Reading a nanobody interface on a putative pterin-4-alpha-carbinolamine dehydratase

The starting design is a 119-residue nanobody whose three CDR loops rest against helices, strands and loops of its target, a putative pterin-4-alpha-carbinolamine dehydratase from Pseudomonadota. Every structure and binding outcome here is computed, and none comes from an experiment.

Target sequence: MTDLIHQSCKPLASGTPALPDSNITTLLQQLHDDWSVQQQPPELLRSFRFKNYYQTMAFVNALAWIAHQEDHHPELEVSYNRCVVHFSTHSIGGISENDFICAAKTDALLATPTEQVKTES

Starting nanobody: QVQLQESGGGLVQAGGSLRLSCAASGFIVVQKKMGWYRQAPGKEREFVAAIRPNGKTPYADSVKGRFTISRDNAKNTVYLQMNSLKPEDTAVYYCAAEEIGVYGDYLYWGQGTQVTVSS

Structure prediction before any mutation:
């Protein structure tokens, strides 16, 4: 049992297996109830809704900062008032614990009105 | 390819019970938001129950305490246990799986199974 938000993404060795479905199902219980998994391709994803484009892009920029700090990046689909965040780990062809760590940190952006800027690189 | 197949509908007397099943293929049921909806003749399709990946189970007010949604990971199947059935529960019941999209979320639907509650 691990508090995902307090972990940091780690580089994965070549040949690291993707998380098994049972682990994915357990880890989903630690995230906001709007996260789900698709199978083709294997991705962890959530749709976020906002009042307007400025709030949408503010979220996108905050998430980009987290992704930079963790060196682990989502794919994003952005519209006027929605952002769909897709986490996957291309090097292993699936979903890793890094995807869950970043998803938990993404959830935390909405739990606090003020995001703290990370200074490490 | 996503496919949903409902079964278990039928004719039942008021006060009776039925269990609906929704067998899924093309995805893992416990990792997606799954739901049951129903449509009575001449009415719009309405929400009945859902089960989210984290296990939360919201219900429509009209069925709370009488209906229970559940799932079986090994069979990749969602169930709707319907107890204390009333004539107003008569409808075609549809299983649904949520797909997330940037322009809005949408639902994959099964073909539906008829439930008829006689008084």
């Amino acid at each position: 049992m691990t508090d995902l938000i307090h972990q940091s993404c780690k580089p994965l060795a070549s040949g690291t297996p993707a998380l098994p479905d049972s682990n994915i199902t357990t880890l989903l219980q630690q995230l906001h109830d709007d996260w789900s998994v698709q199978q083709q391709p294997p991705e962890l994803l959530r749709s976020f809704r906002f009042k307007n484009y400025y709030q949408t892009m503010a979220f996108v920029n905050a998430l980009a900062w987290i992704a930079h700090q963790e060196d682990h990046h989502p794919e994003l689909e952005v519209s006027y008032n929605r952002c769909v965040v897709h986490f996957s780990t291309h090097s292993i062809g699936g979903i890793s614990e890094n995807d869950f760590i970043c998803a938990a940190k993404t959830d935390a952006l909405l739990a606090t009105p003020t995001e703290q800027v990370k200074t490490e690189s | 390819q996503v496919q949903l197949q409902e079964s278990g509908g039928g004719l039942v007397q008021a006060g009776g019970s039925l269990r609906l099943s929704c067998a899924a293929s093309g995805f893992i049921v416990v990792q997606k938001k799954m739901g049951w909806y129903r449509q009575a003749p001449g009415k719009e399709r309405e929400f009945v129950a859902a089960i989210r990946p984290n296990g939360k189970t919201p219900y429509a007010d009209s069925v709370k305490g009488r209906f229970t949604i559940s799932r079986d990971n090994a069979k990749n199947t969602v169930y709707l246990q319907m107890n204390s059935l009333k004539p107003e529960d008569t409808a075609v019941y549809y299983c649904a799986a949520e797909e997330i999209g940037v322009y809005g979320d949408y639902l994959y639907w099964g073909q539906g199974t008829q439930v008829t509650v006689s008084s």

Numbering is sequential along each chain and follows no antibody scheme. In CDR1, binder Q31 lies against target I24, L28 and V37. In CDR2, binder R52 pairs with target D33 and D34. In CDR3, binder I100 rests on target L45, S47 and V84, while binder G101 and D105 engage target R82. Each candidate edits the parent sequence, meaning the best nanobody so far.

What does G101→T do in CDR3?

Result: Predicted binding is greatly reduced. The glycine backbone hydrogen-bonds to target R82, and with threonine the nanobody has no reliable placement. A branched side chain may crowd the target or distort the loop.

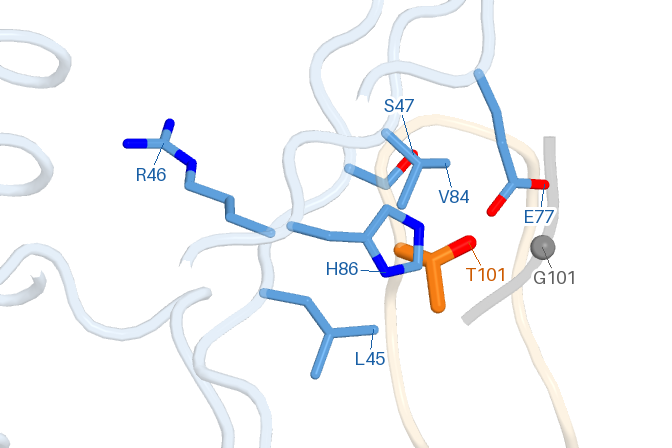
G101→T overlaid on the parent's pose, with the old residue gray, the new one orange, and target L45, R46, S47, E77, V84 and H86 blue. Dashes in these pictures mark polar contacts in a single prediction; a bond that most other predictions lack is treated as absent in the text.

How does R52→A in CDR2 fare?

Result: Predicted affinity is much lower. Arginine forms salt bridges with target D33 and D34, which alanine cannot make, and no convincing complex emerges. This acidic loop probably needs a polar partner that can reach it.

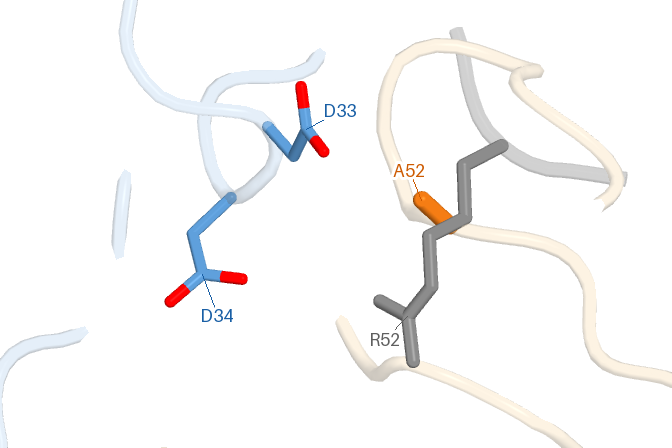
R52→A beside target D33 and D34.

What follows from I28→H in CDR1?

Result: Predicted binding is essentially unchanged, so the parent sequence stays. Isoleucine touches target D21 and Q39, while histidine keeps only Q39 and adds a hydrogen bond to it. Nearby gains and losses may cancel: binder N54 gains a hydrogen bond to target D33, and binder Q31 loses one to target D21.

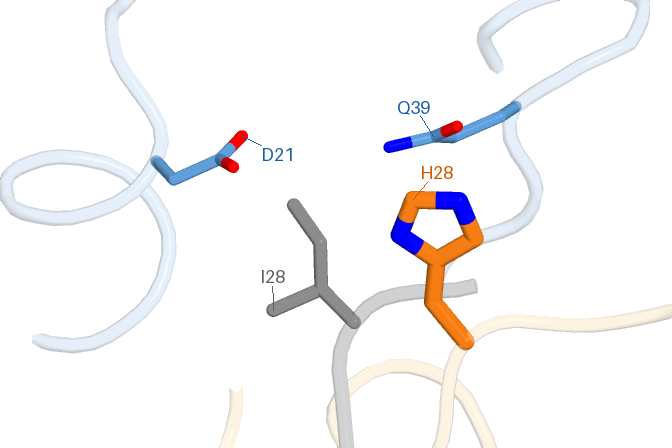
I28→H beside target D21 and Q39.

What happens with G101→F?

Result: The edit is strongly disfavored by the calculation. The candidate cannot be placed with confidence, leaving the fate of the backbone bond to target R82 unknown. As with threonine, the likely loss is glycine's small size or backbone freedom.

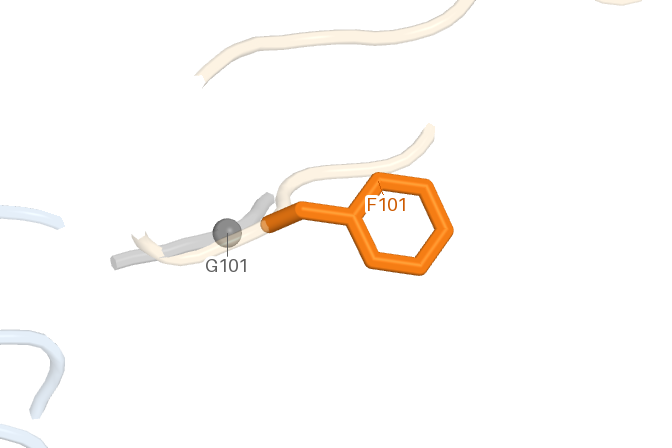
G101→F, with no target residue near enough to be drawn.

How does K32→S + G101→A compare?

Result: The pair is predicted to diminish binding sharply. In the parent sequence, binder K32 only grazes target S36 and V37, while G101 bonds to target R82. The candidate has no dependable bound arrangement. The earlier glycine edits cast suspicion on alanine, but neither edit is isolated here.

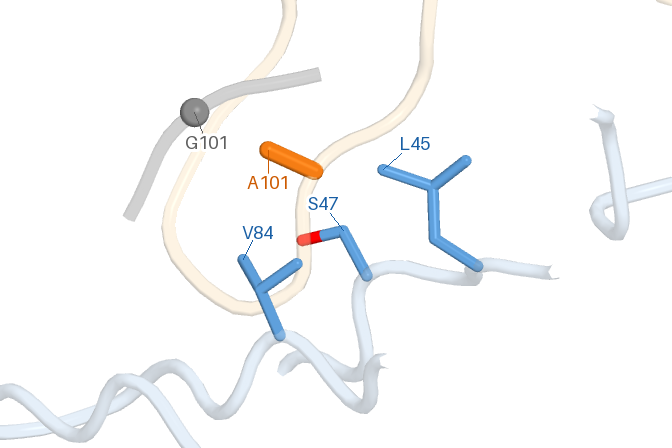
G101→A overlaid on the parent's pose, near target L45, S47 and V84.

What does Q31→Y + P53→M do across CDR1 and CDR2?

Result: Predicted affinity is far lower. Binder Q31 hydrogen-bonds to target T25, Q39 and the D21 backbone, and binder P53 sits against target L28 and S36. With both replaced, the model is too uncertain to show new contacts, and this candidate alone cannot tell which edit is responsible.

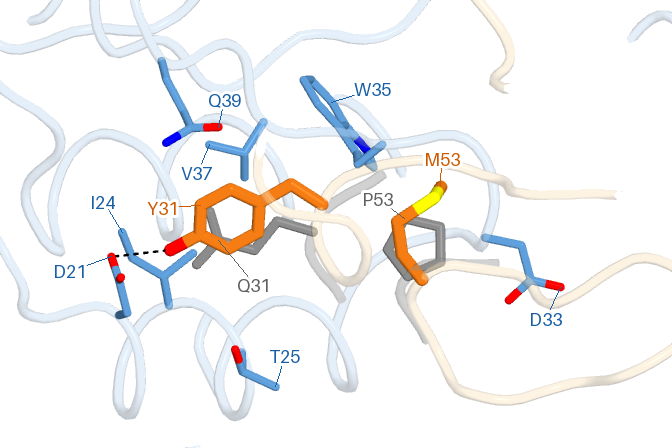
Q31→Y + P53→M among target D21, I24, T25, D33, W35, V37 and Q39.

What is the effect of Q31→N?

Result: Predicted binding is severely reduced, with no trustworthy complex. Asparagine keeps the amide but is one carbon shorter. It may be unable to reach glutamine's polar partners while also covering target I24, L28 and V37.

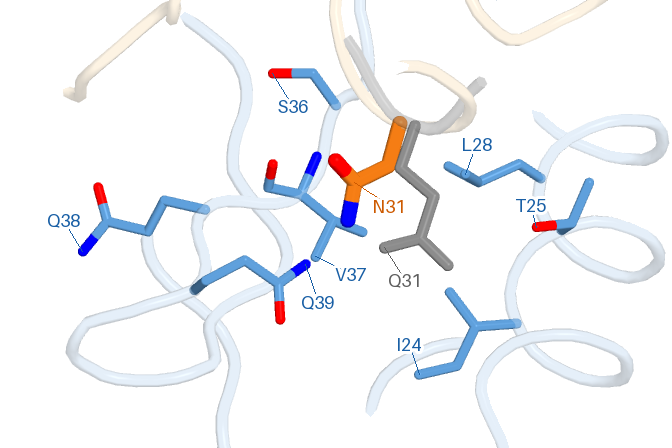
Q31→N overlaid on the parent's pose, near target I24, T25, L28, V37 and Q39.

What does Q31→Y do alone?

Result: Predicted binding is improved, and this candidate becomes the parent sequence. Tyrosine gives up the hydrogen bonds to target T25 and Q39, but bonds to D21, lies against I24, V37 and Q39, and keeps the backbone pairing with V37. A broad ring seems to suit this partly nonpolar patch. The comparison also implicates P53→M in the earlier double edit.

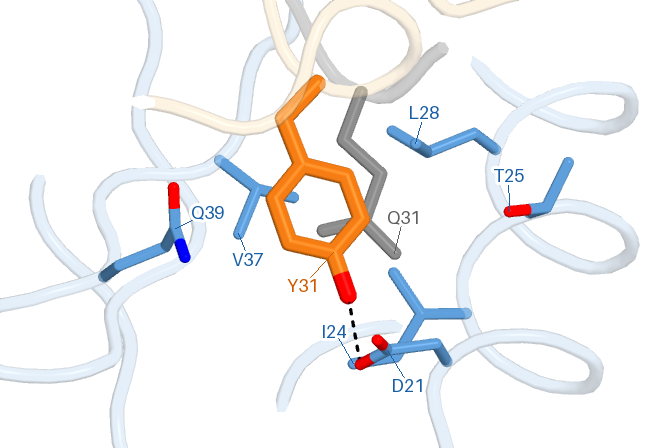
Q31→Y among target D21, I24, T25, L28, V37 and Q39.

How does Y31→T + D105→Q fare?

Result: The calculation heavily disfavors the pair and gives no reliable placement. Threonine removes the ring covering target I24, V37 and Q39, while glutamine removes the charge of binder D105, which only brushes target S47 and R82 in this parent. Losing the ring is a plausible cause, though the effects cannot be separated.

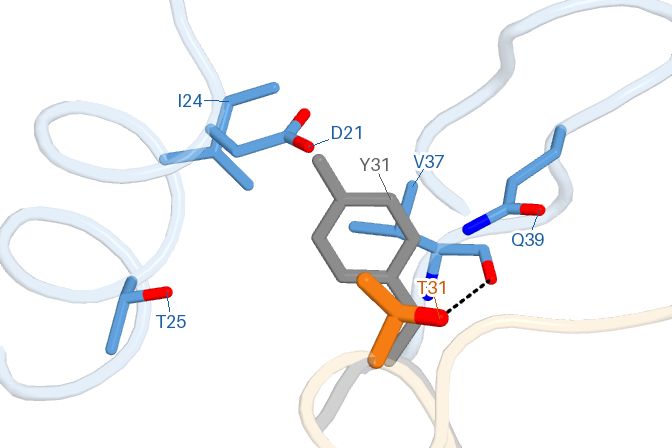
Y31→T near target D21, I24, T25, V37 and Q39.

What follows from Y31→E?

Result: Predicted affinity is much lower, and the bound arrangement is unresolved. Glutamate lacks tyrosine's aromatic surface and would put a negative charge near target D21, the former hydrogen-bond partner. Both repulsion and poorer packing could contribute.

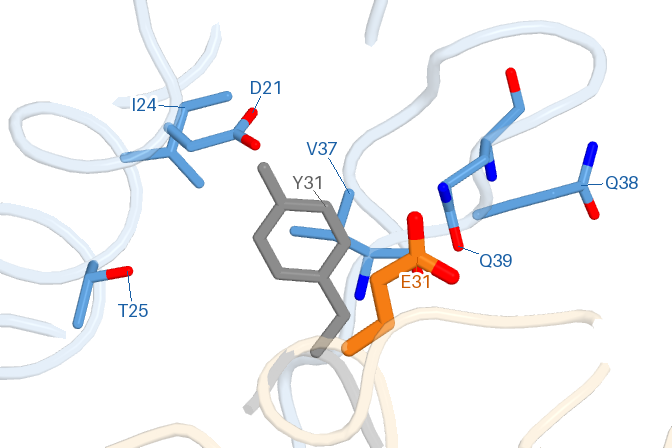
Y31→E overlaid on the parent's pose, near target D21, I24, T25, V37, Q38 and Q39.

What happens with R52→H?

Result: The edit is predicted to boost binding greatly and is carried forward with Y31. In the parent sequence, arginine forms salt bridges with target D34 and E120. Histidine drops these, stays against target D33 and hydrogen-bonds to its backbone. In CDR3, binder I100 gains contact with target L45 and R46, and binder G101 regains its bond to target R82. A compact polar ring may let the whole nanobody sit more snugly than a long, flexible side chain does.

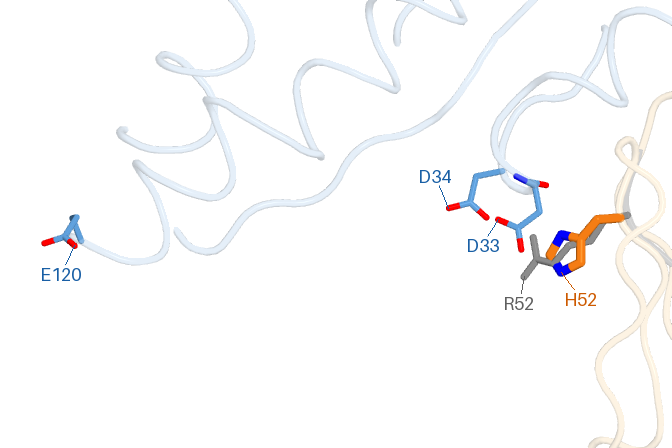
R52→H with target D33, D34 and E120.

How does H52→K compare?

Result: Predicted binding is greatly reduced. Lysine forms a salt bridge with target D33 but loses the bond to its backbone, and binder I100 loses contact with target R46. Together with arginine, this suggests that fit matters more here than positive charge, even beside acidic residues.

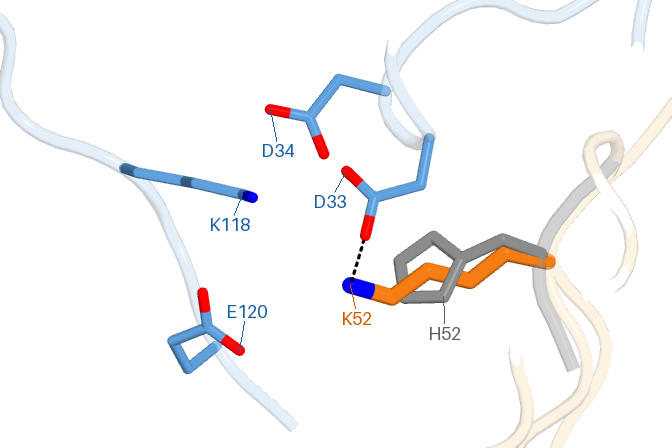
H52→K with target D33, D34, K118 and E120.

What is the effect of P53→L?

Result: Predicted affinity is far lower, with no convincing complex. Proline rests on target L28 and S36 while constraining the CDR2 backbone. Leucine, like methionine earlier, is larger and more flexible, so it may disturb the loop's shape or its fit.

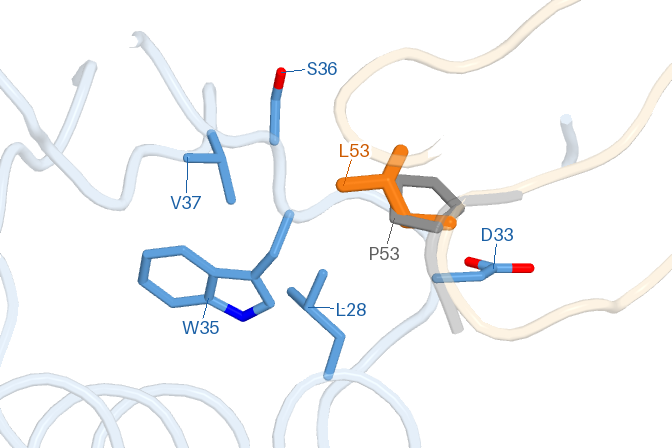
P53→L near target L28, D33, W35, S36 and V37.

What does Y31→H do?

Result: Predicted binding is reduced. Histidine still touches target I24 and V37, adds L28, and hydrogen-bonds to T25 instead of D21, but loses contact with Q39. The backbone bonds from binder I28 to target Q39 and from binder G101 to target R82 also disappear. The smaller, more polar ring probably fills this patch less well.

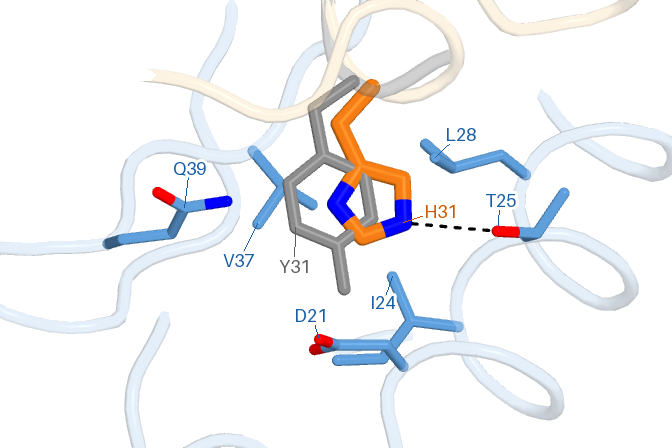
Y31→H among target D21, I24, T25, L28, V37 and Q39.

How does Y31→F + V102→T fare?

Result: Predicted affinity is higher, and both edits join H52 in the parent sequence. Phenylalanine loses the hydrogen bond to target D21 but lies against D21 and L28 as well as I24, V37 and Q39. Threonine, similar in shape to valine, keeps the backbone bond to target R82 and adds a hydrogen bond to target E77. Either edit, or both, could explain the gain.

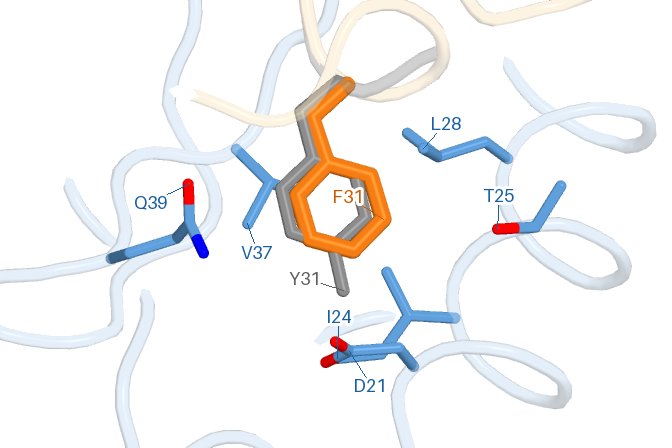
Y31→F among target D21, I24, T25, L28, V37 and Q39.

What follows from Y103→F in CDR3?

Result: Predicted binding is about the same, and the parent sequence keeps tyrosine. Either ring makes only glancing contact with target R82, so the hydroxyl appears to contribute little.

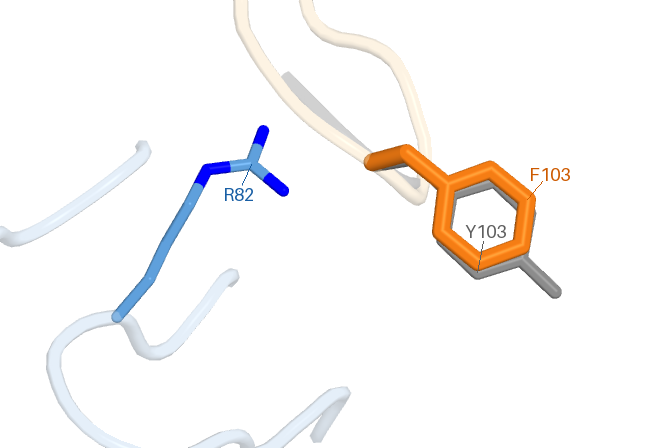
Y103→F beside target R82.

The best design in the series carries Q31→F + R52→H + V102→T. Its modelled interface is confident, and its predicted binding is greatly improved over the start.

Final nanobody: QVQLQESGGGLVQAGGSLRLSCAASGFIVVFKKMGWYRQAPGKEREFVAAIHPNGKTPYADSVKGRFTISRDNAKNTVYLQMNSLKPEDTAVYYCAAEEIGTYGDYLYWGQGTQVTVSS

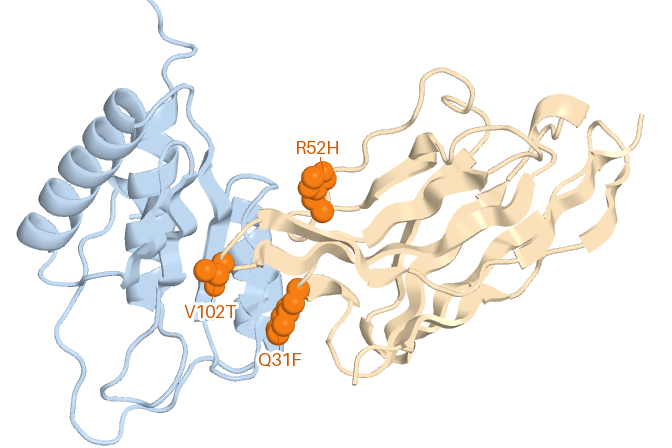
The whole final complex, with the target pale blue, the binder pale orange and side chains that differ from the start as orange spheres.

Against this target, the predictions favor a large aromatic residue, phenylalanine or tyrosine, at binder position 31, covering target I24, V37 and Q39 while its backbone pairs with V37. Asparagine and glutamate are strongly disfavored there, and histidine falls short of tyrosine. At binder position 52, they favor histidine bonded to the target D33 backbone over arginine, lysine or alanine. Next to it, proline at 53 is preferred to a longer hydrophobic side chain against target L28 and S36.

In CDR3, the favored design keeps nonpolar I100 on the target's strands, though no candidate tests it, and glycine at 101, where branched or bulky side chains are best avoided. Threonine at binder position 102 offers target E77 a hydrogen bond, but its separate worth is unknown. Binder positions 28 and 103 tolerate the edits tried without predicted gain.